Mutating a minibinder against a polymer-forming cytoskeletal protein

The target was a polymer-forming cytoskeletal protein from Phycisphaerales.

Target sequence: MGKQARYRQVQCYHCRSQVEVSPRAMTMTCPRCHKRLQLEDVVVKAAQGLTKLQTCGRILIEKKGSVRADLVEAHEGIEVLGAIRAKVLSGGPVLIGEKAKWHGDCRAPSVRIGDGAKIEGGYFEIASFEQGQAMGLSELPGVFLTEDRTNTFGEDPSPA

Starting minibinder sequence: GSKIPQQMKLTIFLKSGKEIIITMKKEDDYIDIYIEVRNLNDKKKKPQLIPFRIPVSEDVNIDKYSVTVSSDGKSVEIFDKDGNVLFEIN

In silico complex, binder last:
């Protein structure tokens, strides 16, 4: 059928099926679950509160932008210059800019934290997009964020 | 597999006046990493603790990861064995 070297593969963030899209598509309807997919990059220039902010592309939160959401998901990366409060799932690098405000657990293949950024809560799991998908949207363990974490490096593993 | 934990602790002073303390500890399925950032020039003195982890197989040791200071002395970078930057902090 119409296979071409220039088709690209994206994942539907609703049903997780793989979808071939033309290189010029900006949005589409998933052929499996029939929900709309944002394929282009998203730029947030002002305060937004929503349940989910999702794209198959990248997300940029500009200095005057802020996002409060249950989930922020971008398959090609996320850059935060303003503020974010959400669980974050990224298929590409997460770049937390200078003086950005960050609150939330994050799973990404890499993370960069700029000078002056305020990490007000959350922990980071460095995992490939495939590993992140296998974990799903389930809660990241709070192991790093508990009051009891201060004993982890002094604990004796001897019971084994 | 061995049950003896593998861990390391590094203290790094950046040109910015930041002290970066990195602790890495191997667990069964993860390498736990804690980064404490303290600005020695800031009178507030509140350190920032950034916890993260890397899922790994049980046989992967922490020596497969490297911690370096950038050439300009302003950031700390953590690399995997293939040279990919996993984490960077200024």
């Amino acid at each position: 059928m119409g296979k071409q070297a220039r088709y690209r593969q994206v994942q539907c963030y609703h049903c997780r099926s793989q979808v071939e899209v033309s290189p010029r598509a900006m949005t589409m309807t998933c052929p499996r679950c029939h929900k709309r997919l944002q394929l282009e990059d998203v730029v947030v220039k002002a305060a937004q509160g929503l349940t989910k902010l999702q794209t198959c592309g990248r997300i940029l939160i500009e200095k005057k932008g802020s996002v409060r959401a249950d989930l922020v998901e971008a398959h090609e990366g996320i850059e935060v210059l303003g503020a974010i409060r959400a669980k974050v799932l990224s298929g590409g690098p997460v770049l937390i800019g200078e003086k950005a405000k960050w609150h939330g657990d994050c799973r990404a293949p890499s993370v960069r934290i700029g000078d002056g950024a305020k990490i007000e809560g959350g922990y980071f799991e460095i995992a490939s997009f495939e590993q992140g998908q296998a974990m799903g949207l389930s809660e990241l363990p709070g192991v790093f964020l508990t009051e009891d974490r201060t004993n982890t490096f002094g604990e004796d593993p001897s019971p084994a | 597999g061995s049950k003896i934990p593998q861990q390391m602790k590094l203290t790094i002073f950046l040109k910015s006046g930041k002290e970066i303390i990195i602790t890495m500890k191997k667990e069964d399925d993860y390498i736990d990493i804690y980064i404490e950032v303290r600005n020695l020039n800031d009178k507030k003195k509140k350190p920032q603790l950034i916890p993260f982890r890397i899922p790994v197989s049980e046989d992967v040791n922490i020596d497969k990861y490297s911690v370096t200071v950038s050439s300009d002395g302003k950031s700390v970078e953590i690399f995997d064995k293939d040279g990919n930057v996993l984490f960077e902090i200024n």

Every structure and binding effect here came from computation, so each is a presumably reasonable guess and not a measurement.

The first mutant was I4V+V85T+E88D+I89L. Binder Glu88 had paired its backbone with target Val111 and Ile113 and rested against Arg112, while binder Ile89 touched target Ile113; the two loop positions made little or no contact. With these mutations, the binder was predicted to bind worse, and the start remained the incumbent, the best design so far. Asp88 added a salt bridge to target Arg112 and Leu89 kept the old contact, so the contacts did not explain the loss.

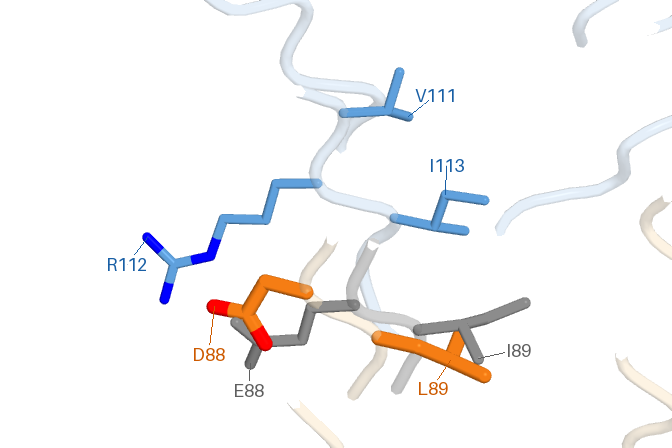
E88D+I89L beside target Val111, Arg112 and Ile113, with old side chains gray, new ones orange and target residues blue. These views use one predicted model apiece and draw its polar contacts as dashes; the text counts only contacts that most of the models share.

D32A replaced a binder aspartate that had formed a salt bridge with target Arg149. Predicted engagement with the target intensified, and this mutant became the incumbent. Ala32 made no lasting contact, but binder Tyr30 gained a hydrogen bond to target Asp148 and binder Tyr34 reached target Thr152. Removing the acid may have let its neighbors settle more favorably.

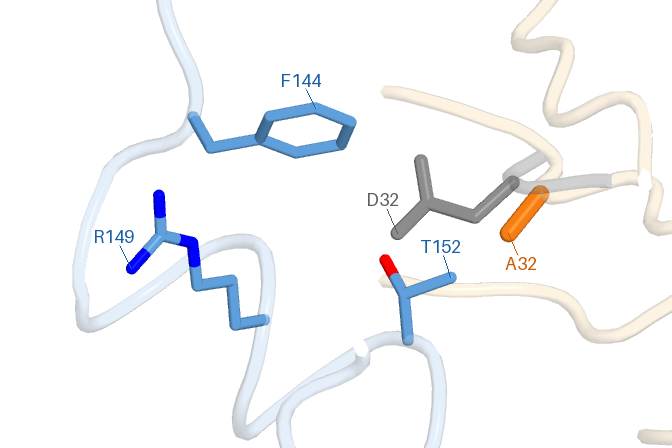
D32A with target Phe144, Arg149 and Thr152.

I89V shortened the binder side chain lying against target Ile113. The modeled complex suggested looser binding than the incumbent's. Val89 only grazed that isoleucine, the binder shifted, and the new Tyr30 and Tyr34 contacts disappeared. Valine was probably too short to fill this hydrophobic spot.

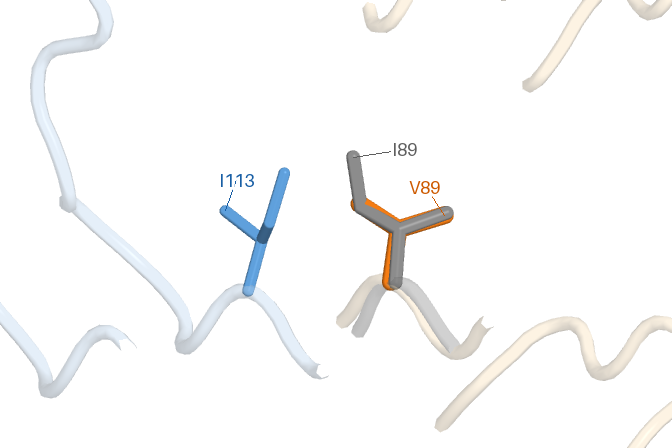
I89V beside target Ile113.

R53Y changed a binder arginine that had lain against target Tyr123 and Glu125, paired its backbone with Phe124 and Ile126, and formed a salt bridge with Asp148. The mutation was predicted to weaken binding and was not kept. Tyr53 preserved the backbone bonds and touched target Tyr123 and Leu145 in a shifted pose. Losing a positive charge among the target's acids plausibly contributed.

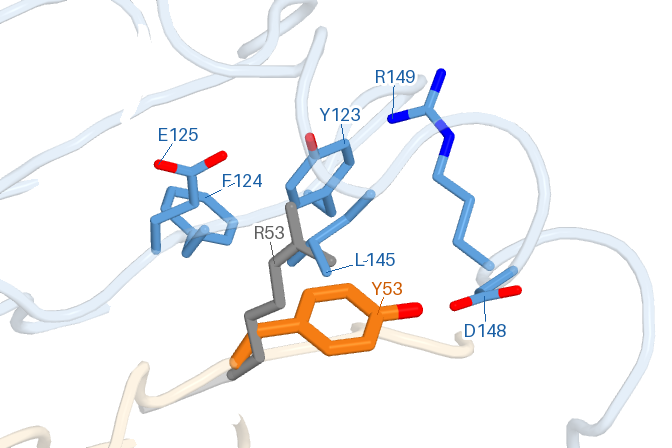
R53Y among target Tyr123, Glu125, Leu145 and Asp148.

In E27R+K45E+F52M+K74Y, binder Phe52 had sat against target Phe124 and Ile126, binder Glu27 had skimmed target Asn151 and Thr152, and neither lysine had a regular partner. The set outperformed the incumbent in the predictions and replaced it. Glu45 formed a salt bridge with target Lys118, Met52 kept both hydrophobic partners, and Arg27 and Tyr74 made no stable contact. Binder Gln48 also gained a hydrogen bond to the backbone of target Ala117. The new charge pair may have helped, but none of these mutations was tested alone.

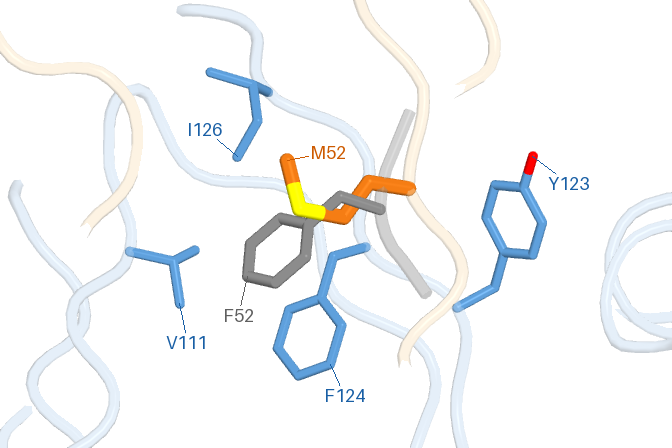
F52M with target Val111, Tyr123, Phe124 and Ile126.

T23L+R53W+F87I+I89L followed. Binder Arg53 now bridged to target Glu125, binder Phe87 touched target Val111 and Ile113, binder Ile89 shared that isoleucine, and binder Thr23 was free. The computed verdict was no gain and no loss, so the incumbent stayed. Trp53 lay against target Glu125, Pro141 and Phe144, Ile87 moved to target Ile126, and Leu23 reached target Pro157. New hydrophobic packing may have offset the lost charge.

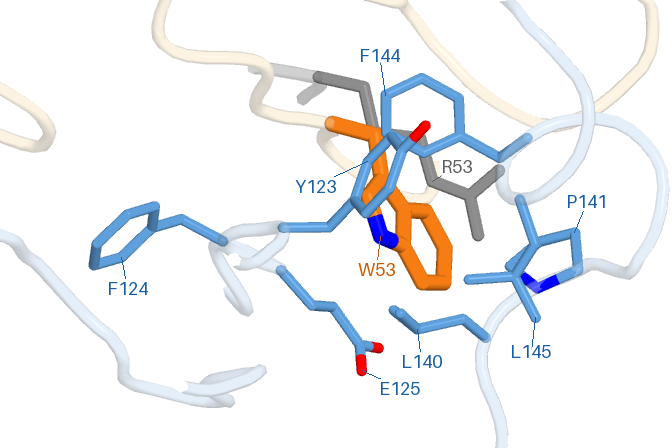
R53W among target Glu125, Pro141 and Phe144.

N90Q lengthened the binder's terminal residue, which had made a backbone bond with target Ile113 and touched Gly114 and Asp115. With this mutation, the binder was expected to bind about equally well, and it was not adopted. Gln90 kept the same contacts, suggesting room for a longer amide.

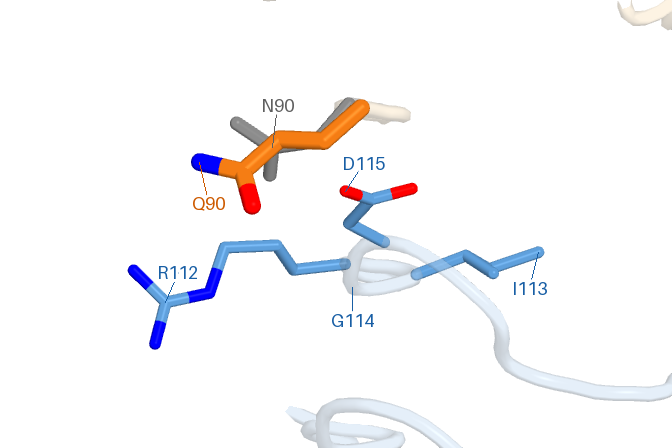
N90Q beside target Ile113, Gly114 and Asp115.

I89V was then made in the newer incumbent, where binder Ile89 still met target Ile113. Predicted engagement faded sharply. Val89 had no lasting contact, the pose moved, and binder Glu88 lost its salt bridge to target Arg112. The extra carbon of isoleucine apparently helped seat this strand.

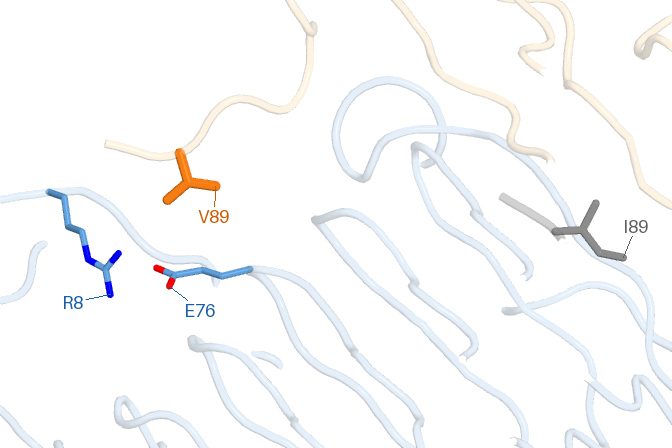
I89V with the old binder laid onto the new pose, showing target Arg8 and Glu76.

In Y34I+E36N+Q48N+I89L, binder Tyr34 had touched target Thr152 and Phe153, and binder Glu36 had grazed the latter. Binder Gln48 had bonded to the backbone of target Ala117 and Ile119, and binder Ile89 had met target Ile113. Modeling suggested little change in binding, leaving the incumbent in place. Ile34 touched target Asn151 instead, Asn36 had no partner, and Asn48 and Leu89 preserved their predecessors' contacts, which perhaps sufficed.

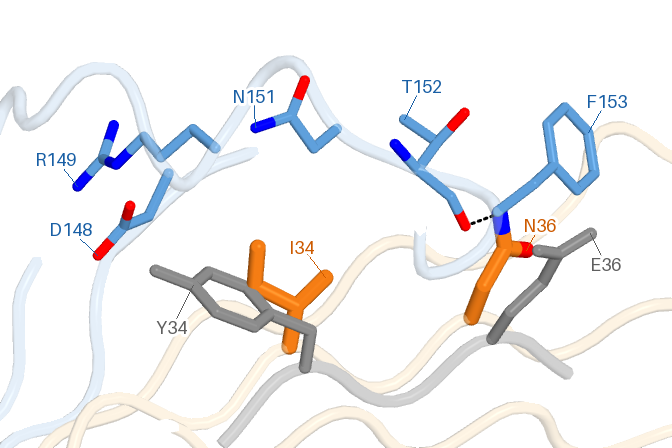
Y34I+E36N near target Asn151, Thr152 and Phe153.

D28K reversed a charge in a binder loop, at a position with no regular target contact. It was predicted to leave binding about unchanged and was not retained. The pose shifted, but Lys28 also found no partner, probably explaining the indifference to charge.

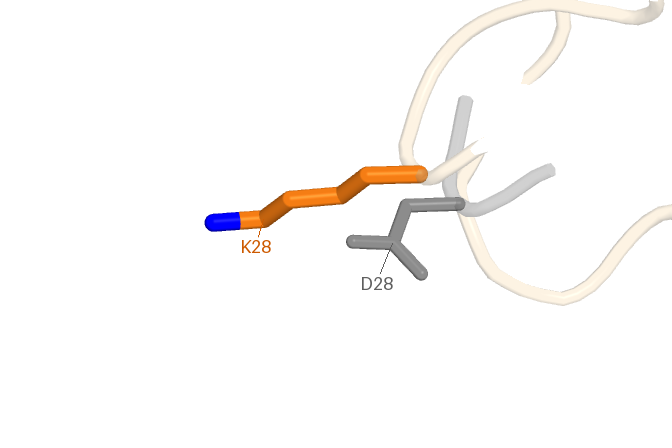
D28K, with no target residue near enough to draw.

L49F+I50K+E88Y+N90M altered two binder strands. Leu49 had touched target Phe153, Ile50 had nestled among target Ile113, Ile119 and Phe124, and Glu88 and Asn90 had paired with the backbone around target Ile113. The set fell far below the incumbent in the predictions. No reliable complex emerged, so new contacts could not be read. Putting a charged lysine into a hydrophobic cluster was a likely cause, though it was not isolated.

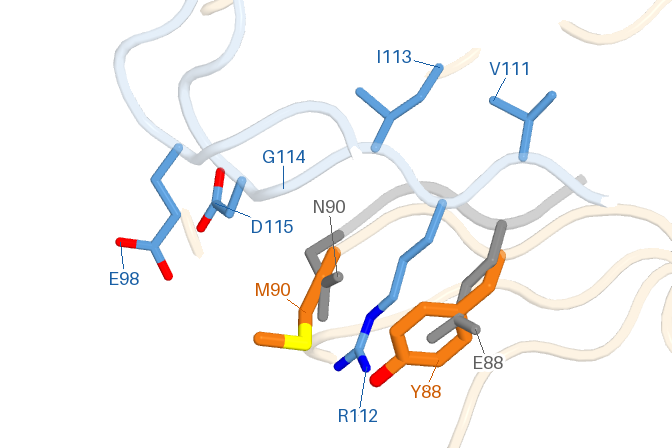
E88Y+N90M with target Val111, Arg112, Ile113 and Asp115.

V56S changed a binder loop residue that had brushed target Met135. It brought no clear predicted gain or loss and was set aside. Ser56 made no stable contact, suggesting that the original touch mattered little.

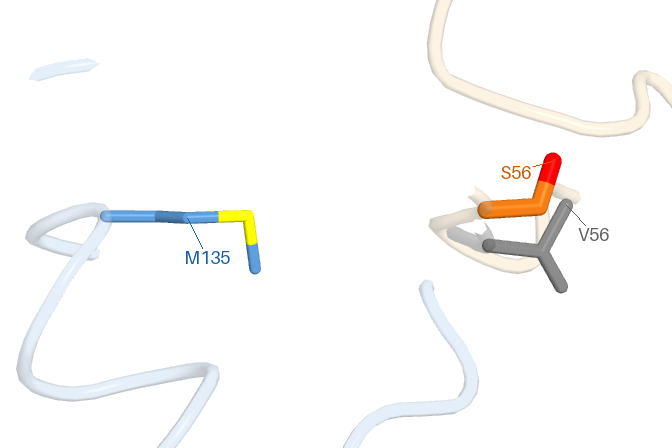
V56S near target Met135.

R53E reversed the charge of the binder arginine that bridged to target Glu125 and lay against Tyr123 and Leu145. With this mutation, the binder was predicted to bind far worse. It could not be placed reliably on the target, and repulsion from target Glu125, and perhaps Asp148, was the natural inference.

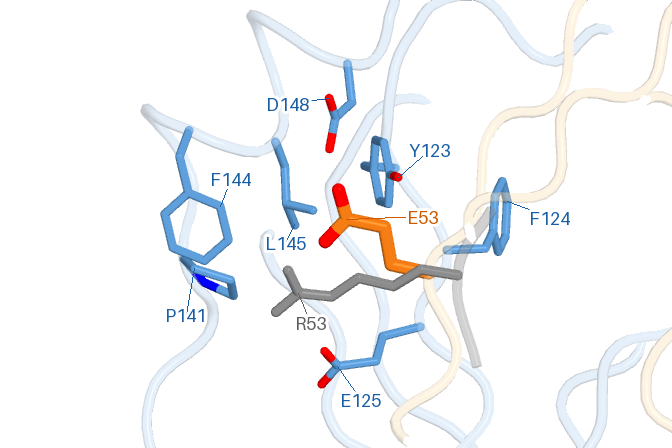
R53E laid onto the earlier design's pose, among target Tyr123, Glu125, Leu145 and Asp148.

K18H replaced the binder lysine that formed a salt bridge with target Asp115. Engagement was predicted to fall steeply. His18 scarcely reached the aspartate, and binder Asn90 traded its packing against target Gly114 and Asp115 for a backbone bond. A shorter, mostly neutral histidine probably could not sustain the charge pair.

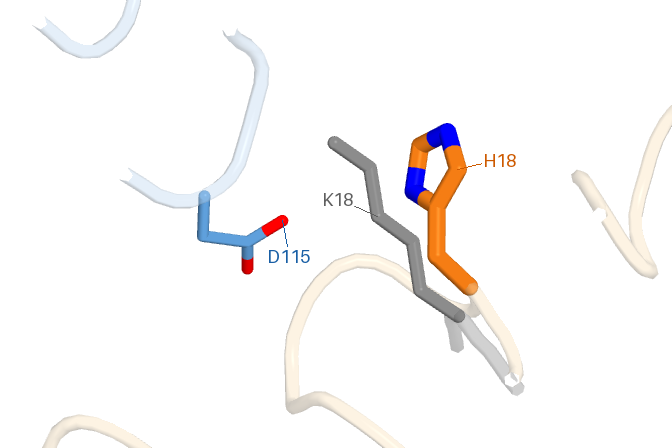
K18H and target Asp115, with the old binder laid onto the new pose.

In E36Y+L49M+R53V+I89Y, binder Leu49 and, faintly, Glu36 had touched target Phe153, while binder Arg53 and Ile89 had met target Glu125 and Ile113, respectively. The modeled complex suggested much looser binding. Tyr36 and Met49 lost contact, Val53 kept the backbone bonds without the salt bridge, and the binder moved. Tyr89 gained a hydrogen bond to target Asp115, apparently too little to compensate.

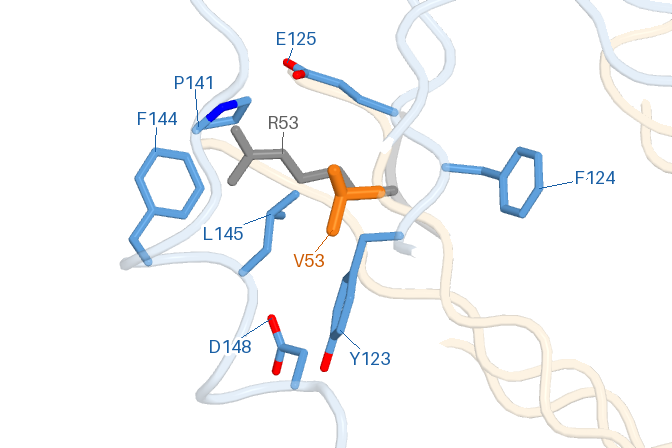
R53V among target Tyr123, Phe124, Glu125 and Leu145.

Q7E+I21T+I35V+V56A involved little of the interface: binder Ile35 had skimmed target Phe153, binder Val56 had brushed target Met135, and the others had no regular partners. Binding was predicted to stay about the same, and the incumbent stood. None of the new residues held a contact. The pose shifted and binder Tyr34, Met52 and Pro55 each lost some packing, so the contacts did not fully explain the tie.

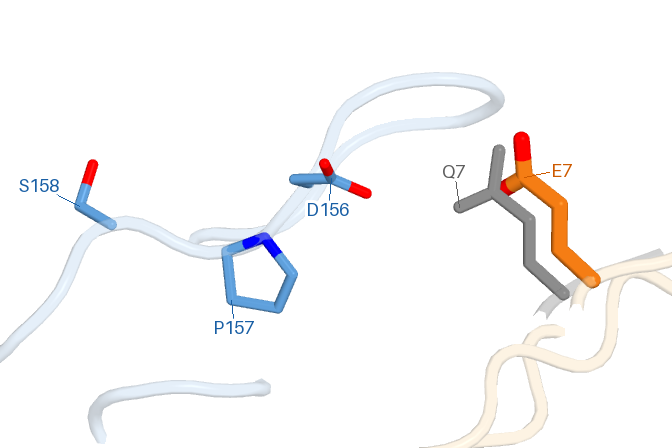
Q7E with target Asp156, Pro157 and Ser158.

The best design overall carried E27R+D32A+K45E+F52M+K74Y. It was predicted to bind far better than the start, with a confidently modeled interface.

Final sequence: GSKIPQQMKLTIFLKSGKEIIITMKKRDDYIAIYIEVRNLNDKKEKPQLIPMRIPVSEDVNIDKYSVTVSSDGYSVEIFDKDGNVLFEIN

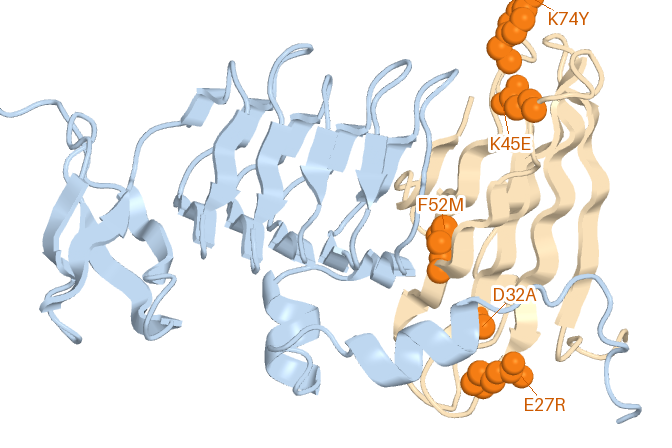
The whole final complex, with the target pale blue, the binder pale orange and side chains that differ from the start as orange spheres.

The predictions favored a binder that paired two strands with the target's backbone: binder Pro51 and Arg53 along target Phe124 and Ile126, and binder Leu86, Glu88 and the terminal Asn90 along target Val111 and Ile113. Hydrophobic side chains at binder positions 50, 52, 87 and 89 covered target Val111, Ile113, Ile119, Phe124 and Ile126. Isoleucine was the safest choice at 89; leucine kept the contact but appeared only in combinations that tied or lost.

Around this core, the predictions favored complementary charges: binder Lys18 facing target Asp115, binder Arg53 facing target Glu125 and, less certainly, binder Glu45 facing target Lys118. Not every salt bridge helped, since alanine beat aspartate at binder position 32, and changes at binder loop positions 28 and 56 offered nothing. The binder choices to avoid were valine at 89, histidine at 18, glutamate or, less severely, tyrosine at 53, and probably a charge at 50.